Engineer: The target is a META domain-containing protein from Pedobacter chinensis: MTLSLLSCRKDKDDDKLNLYEGTWEMKSSVNGLNGVRTDYSSGNGNIIILSGSSYEIFSNHQPVTKGTFQIVQETSILTNAMKNRIIYDNSSDVRTFIEKKDNNLTLFIDAYDGPSTIYVKK

The starting nanobody, numbered sequentially along its chain, is: QVQLVESGGGLVRPGGSLRLSCAASGSVDLIAAMGWYRQAPGKQRELVARIAFGGSTKYADSVKGRFTISRDNAKNAVYLQMNSLKPEDTAVYYCNAVNLLAFFVKYWGQGTQVTVSS

How does it sit?

Analyst: Mostly through CDR3. Binder Leu101 lies against target Met26, Asn46, Ile57 and Ser59, and binder Phe103 against a patch around target Leu107 and Phe108. All structures and binding effects here are computed, not measured. Substituted positions are the binder's, and the residues they touch are the target's.

Engineer: The first candidate is Ala32Leu/Phe53Ile/Ser56Thr/Val98Ala. Ala32 in CDR1 touches Pro115, and Val98 in CDR3 touches Val94. In CDR2, Phe53 grazes Asn31 through Asn34, and Ser56 grazes Asp113. Does it bind about as well as its parent, the best design so far?

Analyst: No, predicted binding is far worse. No reliable pose emerges, so contacts cannot explain why.

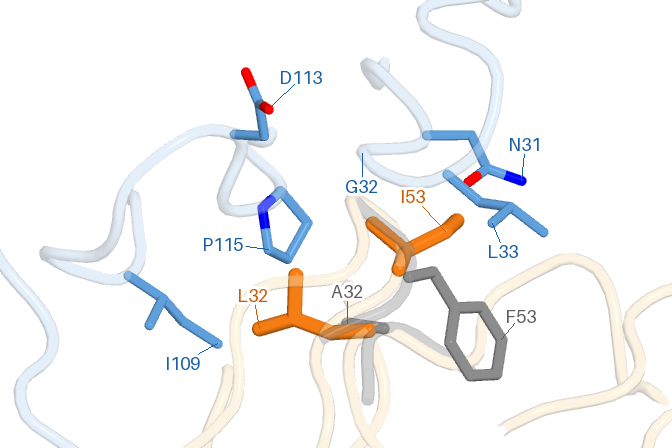
Phe53Ile and Ala32Leu laid onto the parent's pose near target Leu33 and Pro115, with old side chains gray, new ones orange and target residues blue. Only one of the repeated predictions is pictured each time, with dashes for its possible hydrogen bonds; the discussion ignores those that don't recur across predictions.

Engineer: Leu101 also has a backbone hydrogen bond to Tyr119. How would you characterise Leu101Lys?

Analyst: Predicted binding is impaired, and the pose is uncertain. A charge may be hard to bury beside Met26 and Ile57.

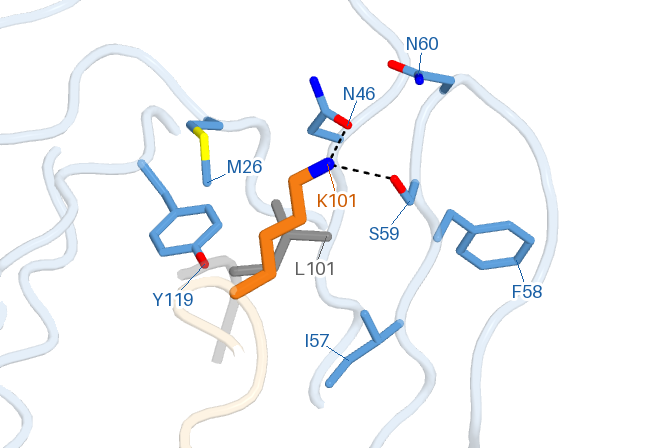
Leu101Lys near target Met26, Asn46 and Ile57.

Engineer: Gly54 skims Gly32, Leu33 and Asp113, Leu100's backbone bonds to Thr117, and Phe104 contacts Ile57, Thr65 and Tyr88. Should Gly54Lys/Leu100Ser/Phe104Lys be avoided?

Analyst: No, it boosts predicted binding and becomes the parent. Lys54 makes a backbone bond to Asp113, Ser100 keeps the Thr117 bond, and Lys104 adds a salt bridge to Asp89. Lysines plausibly suit these acidic loops, though the credit cannot be divided.

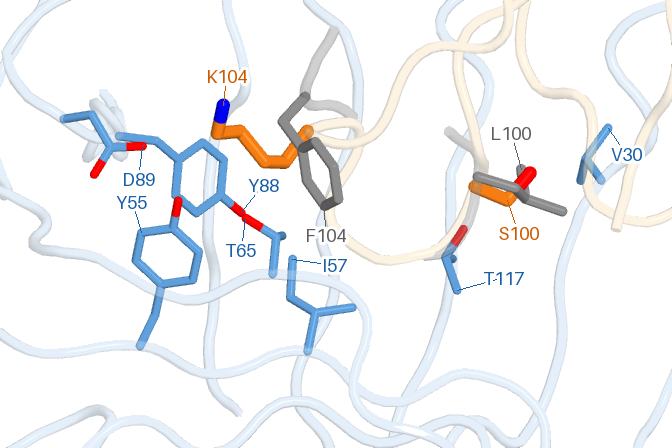
Phe104Lys and Leu100Ser near target Tyr88, Asp89 and Thr117.

Engineer: Asp29 now bonds to Ser29 and Tyr40, Leu30 touches Met26, Lys54 holds Asp113, and Val98 has no stable partner. Where does Asp29Trp/Leu30His/Lys54Asn/Val98Ile land?

Analyst: Far below the parent in the prediction, without a dependable pose. Tryptophan might crowd the CDR1 contact, but that is a guess.

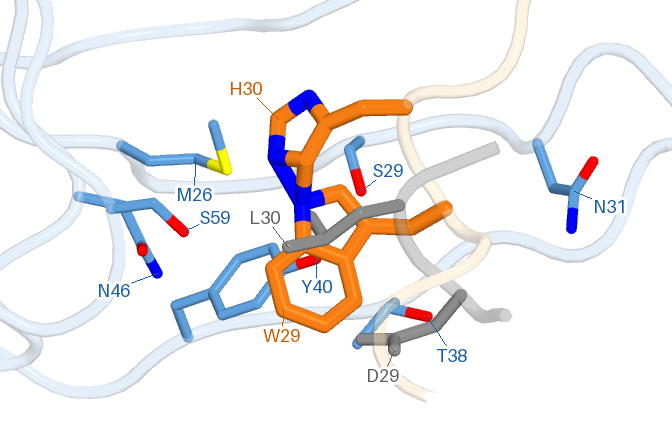
Asp29Trp and Leu30His near target Met26, Ser29 and Tyr40.

Engineer: Is binding likely to be reinforced by Asp29Gly/Leu30Val/Ala52Thr/Ser100Asp? Besides those CDR1 contacts, Ala52 touches Asp113 and Ser100 bonds to Thr117.

Analyst: No, it is predicted to be undermined. Asp100 adds a bond to Ser29, but Gly29 loses both hydrogen bonds, Val30 leaves Met26, and Thr52 only brushes Asp113. The losses presumably outweigh the gain.

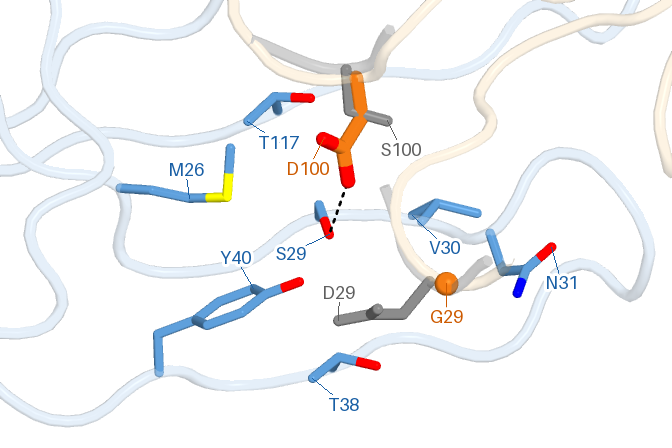
Ser100Asp and Asp29Gly near target Ser29, Tyr40 and Thr117.

Engineer: Does Ala52Tyr alone compromise binding, with Ala52 touching just Asp113?

Analyst: No, it is a predicted improvement and the new parent. Tyr52 reaches Ile109, Ala111, Asp113 and Pro115. Its ring probably covers largely nonpolar surface beyond alanine's reach, even though binder Asp29 loses its bonds.

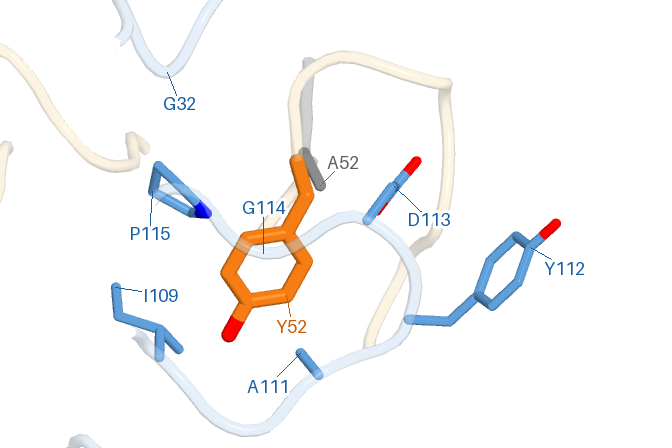
Ala52Tyr near target Ile109, Ala111, Asp113 and Pro115.

Engineer: Tyr52 covers that surface, Phe53 lies along the Gly32 loop, Gly55's backbone bonds to Asp113, and Lys104 pairs with Asp89. Tyr52Met/Phe53Pro/Gly55His/Lys104Arg binds about like the parent: true or false?

Analyst: False, it is modelled to bind worse. Arg104 keeps the salt bridge, but Met52 reaches only Ile109 and Ala111, and His55 disengages. Pro53, which has no amide hydrogen, loses a backbone bond to Gly32. The thinner CDR2 contact is a likely cause.

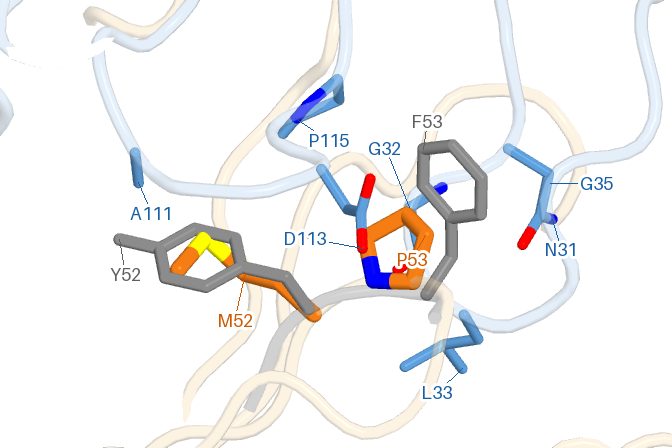
Phe53Pro and Tyr52Met near target Gly32, Ala111 and Asp113.

Engineer: What is the outcome of Tyr52Ser/Lys54Gly/Ser100Leu? Tyr52 spans its patch, while the backbones of Lys54 and Ser100 bond to Asp113 and Thr117.

Analyst: Weaker predicted binding. Both backbone bonds survive and Leu100 touches Ser29, but Ser52 offers only a hydrogen bond to Asp113. That probably cannot replace the ring.

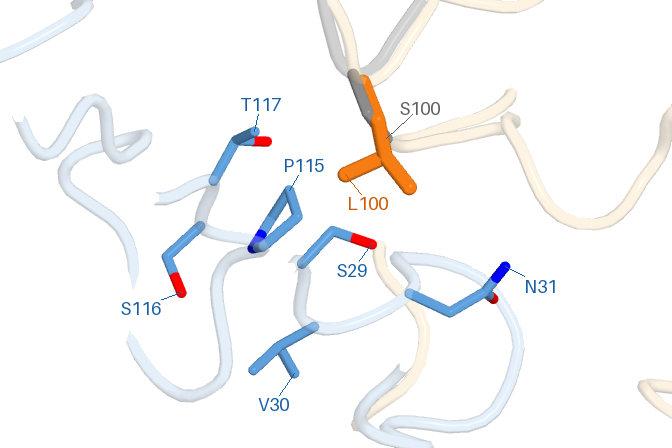
Ser100Leu near target Ser29 and Thr117.

Engineer: Lys104 rests on Tyr55, Ile57 and Tyr88 while pairing with Asp89. Should Lys104Gln be avoided?

Analyst: Not necessarily; it is predicted to be neutral, and the parent stays. Gln104 keeps the packing and trades the salt bridge for a hydrogen bond to Tyr55, so the charge seems dispensable.

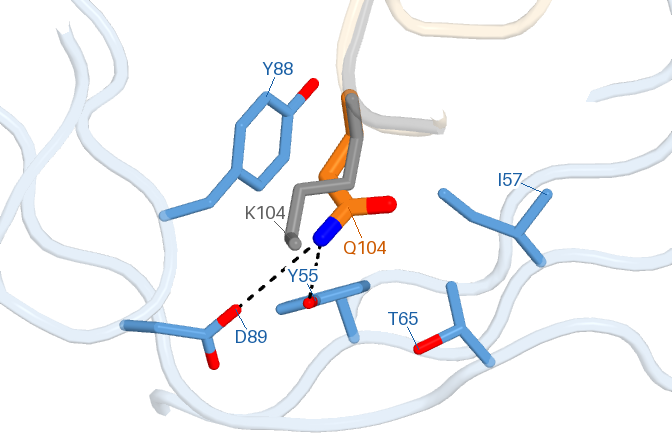
Lys104Gln near target Tyr55, Tyr88 and Asp89.

Engineer: Lys58 has no lasting contact, Leu101 sits between Met26 and Ile57, and Ala102 touches Ile48 and Ile57 with backbone bonds to Tyr88 and Tyr119. Where does Lys58Glu/Leu101His/Ala102Ser land?

Analyst: Above the parent in predicted binding, so it is carried forward. Glu58 grazes Ala111, and Ser102 keeps alanine's contacts. His101 retains the packing while bonding to Tyr119 and the backbones of Ile47 and Phe58. A ring that both fills the site and satisfies its polar groups is a plausible, though not isolated, explanation.

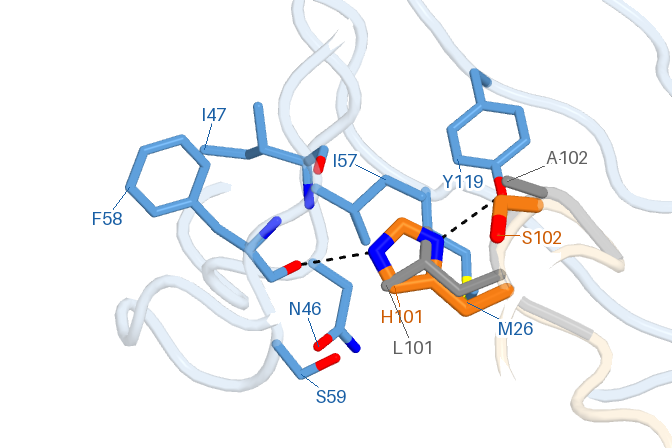
Leu101His and Ala102Ser near target Ile47, Phe58 and Tyr119.

Engineer: With Tyr52 on its patch, Phe53 along Gly32 to Gly35 and His101 making those bonds, is Tyr52Ser/Phe53Tyr/His101Leu likely to reinforce binding?

Analyst: No, the prediction is weaker. Tyr53 broadens its loop contact, but Ser52 gives up the patch and Leu101 cannot bond to Ile47 or Phe58. Either loss could be responsible.

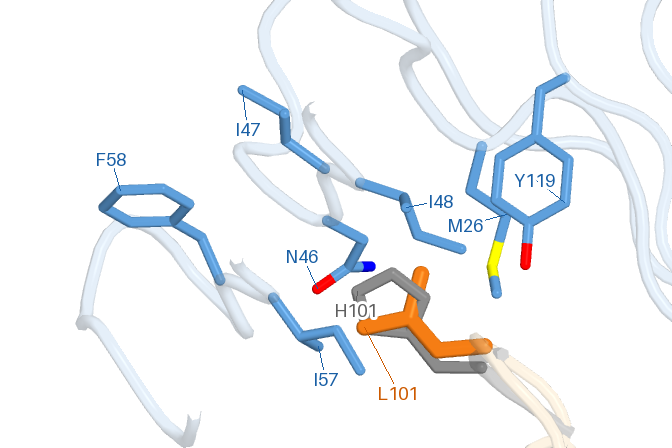
His101Leu near target Ile47, Phe58 and Tyr119.

Engineer: Phe53 lines the same loop, Ser100 bonds to Val30 and Thr117, Ser102 to Tyr88 and Tyr119, and Phe103 occupies the Leu107 patch. Does Phe53Leu/Ser100Glu/Ser102Glu/Phe103His compromise binding?

Analyst: Yes, severely, by prediction. Leu53 keeps only Leu33, Glu100 shifts to Asn31, and Glu102 loses both backbone bonds. His103 stays in place but is more polar. The glutamates may unseat CDR3's backbone.

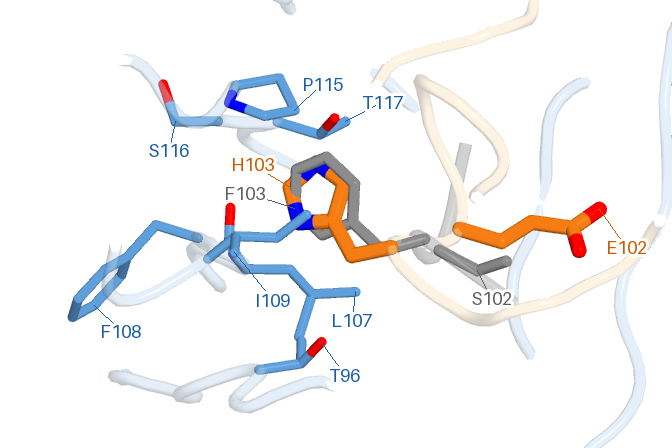
Phe103His and Ser102Glu, with target Thr96, Leu107 and Phe108.

Engineer: Asp29 now skims Asn31, Val105 skims Val64 and Thr65, and Phe53 and Phe103 sit as before. Is Asp29Ser/Phe53Tyr/Phe103Leu/Val105Pro about equal to the parent?

Analyst: No, it is predicted to bind better and takes over. Ser29 still skims Asn31, Tyr53 reaches Asp113, and Pro105 meets Val94. Leu103 covers less surface but gains a backbone bond to Thr96. Proline may steady CDR3, though no substitution is isolated.

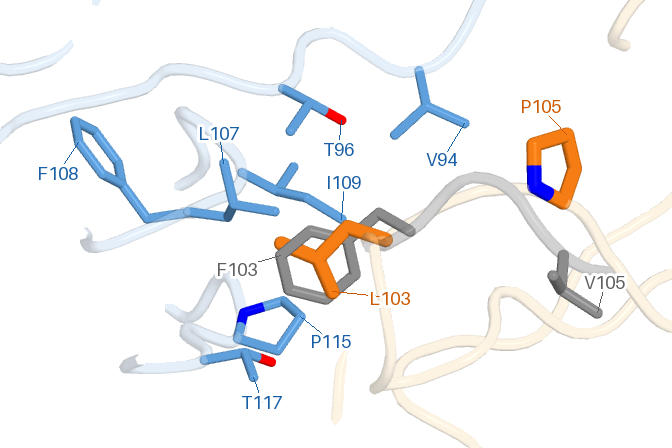
Phe103Leu and Val105Pro near target Val94, Thr96 and Leu107.

Engineer: Characterise Leu30Ile/Ile51Pro/Gly55Glu/Asn99Pro. Only Gly55 has a stable contact, its backbone bond to Asp113.

Analyst: Improved predicted binding, making it the parent. Direct contacts explain little: Pro51 grazes Gly32 and Leu33, and the other three have no stable partner. However, binder Ile31 and Ala32 gain backbone bonds to target Asn31, Gly32 and Leu33, so the prolines may reshape the loops.

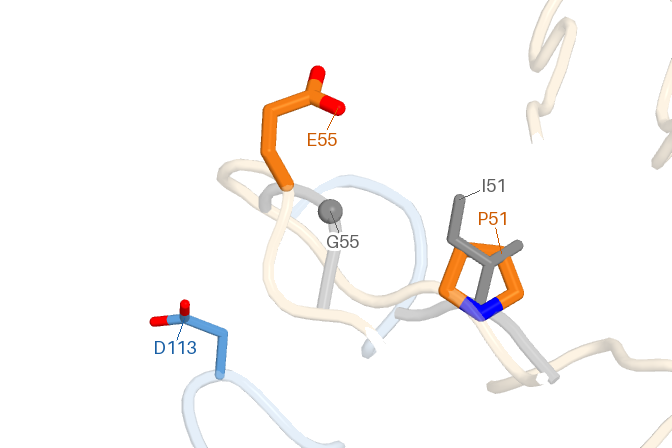
Ile51Pro and Gly55Glu, with target Asp113.

Engineer: Tyr52 touches Ala111 and Asp113 through Pro115, Tyr53 lies on Asn34 and Gly35, and Ser56 bonds to Tyr112's backbone. Should Tyr52Trp/Tyr53Lys/Ser56Thr be avoided?

Analyst: Yes, predicted binding drops. Trp52 and Lys53 both touch more of the target, but Thr56 loses the Tyr112 bond. That loss or an awkward fit could be the cause.

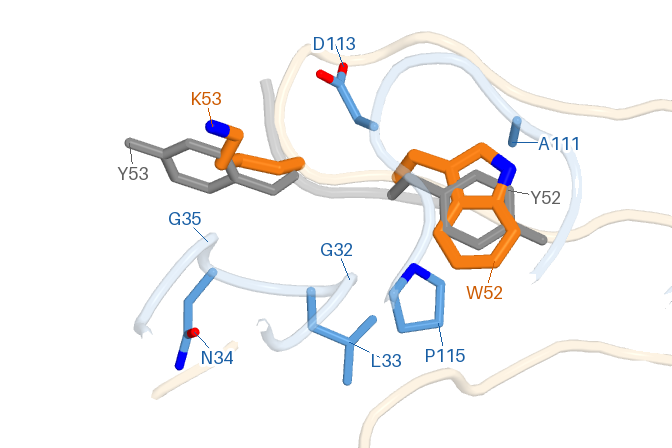
Tyr52Trp and Tyr53Lys near target Gly32, Asn34 and Asp113.

Engineer: Leu103 contacts Leu107, Phe108, Ile109, Pro115 and Ser116, and its backbone bonds to Thr96. Where does Leu103Tyr land?

Analyst: Far below the parent, as modelled. Tyr103 adds hydrogen bonds to Ser116 and Thr117, yet binder His101 loses Met26 and Asn46. Since phenylalanine fits here in earlier designs, the hydroxyl may be what displaces the loop.

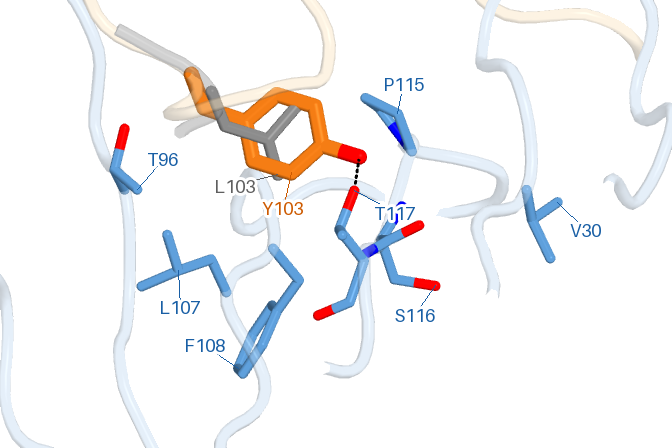
Leu103Tyr near target Leu107, Ser116 and Thr117.

Engineer: Which design is best overall?

Analyst: The parent completed by Leu30Ile/Ile51Pro/Gly55Glu/Asn99Pro, predicted with a confident interface to bind far better than the start: QVQLVESGGGLVRPGGSLRLSCAASGSVSIIAAMGWYRQAPGKQRELVARPYYKESTEYADSVKGRFTISRDNAKNAVYLQMNSLKPEDTAVYYCNAVPSHSLKPKYWGQGTQVTVSS

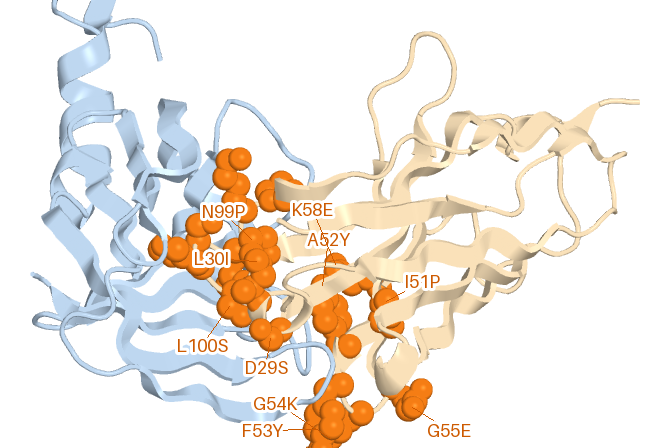
The final complex, with the target pale blue, the binder pale orange and side chains that differ from the start as orange spheres.

Engineer: So what does this target want?

Analyst: The predictions favor a CDR3 whose backbone bonds to target Thr117, Tyr88, Tyr119 and Thr96. It carries small serines at 100 and 102, histidine at 101 and a nonpolar side chain such as leucine at 103, while lysine or glutamine serves at 104. In CDR2, they favor tyrosine at 52 against target Ala111 and Pro115, an aromatic at 53, and serine at 56. CDR1's backbone pairs with the target's Gly32 loop, and framework Tyr37, Arg45 and Trp108 surround target Asp93.

They argue against lysine at 101 and tyrosine at 103 and, less firmly, against replacing Tyr52 or putting acidic residues at 100 and 102. Extra contacts alone do not ensure better predicted binding.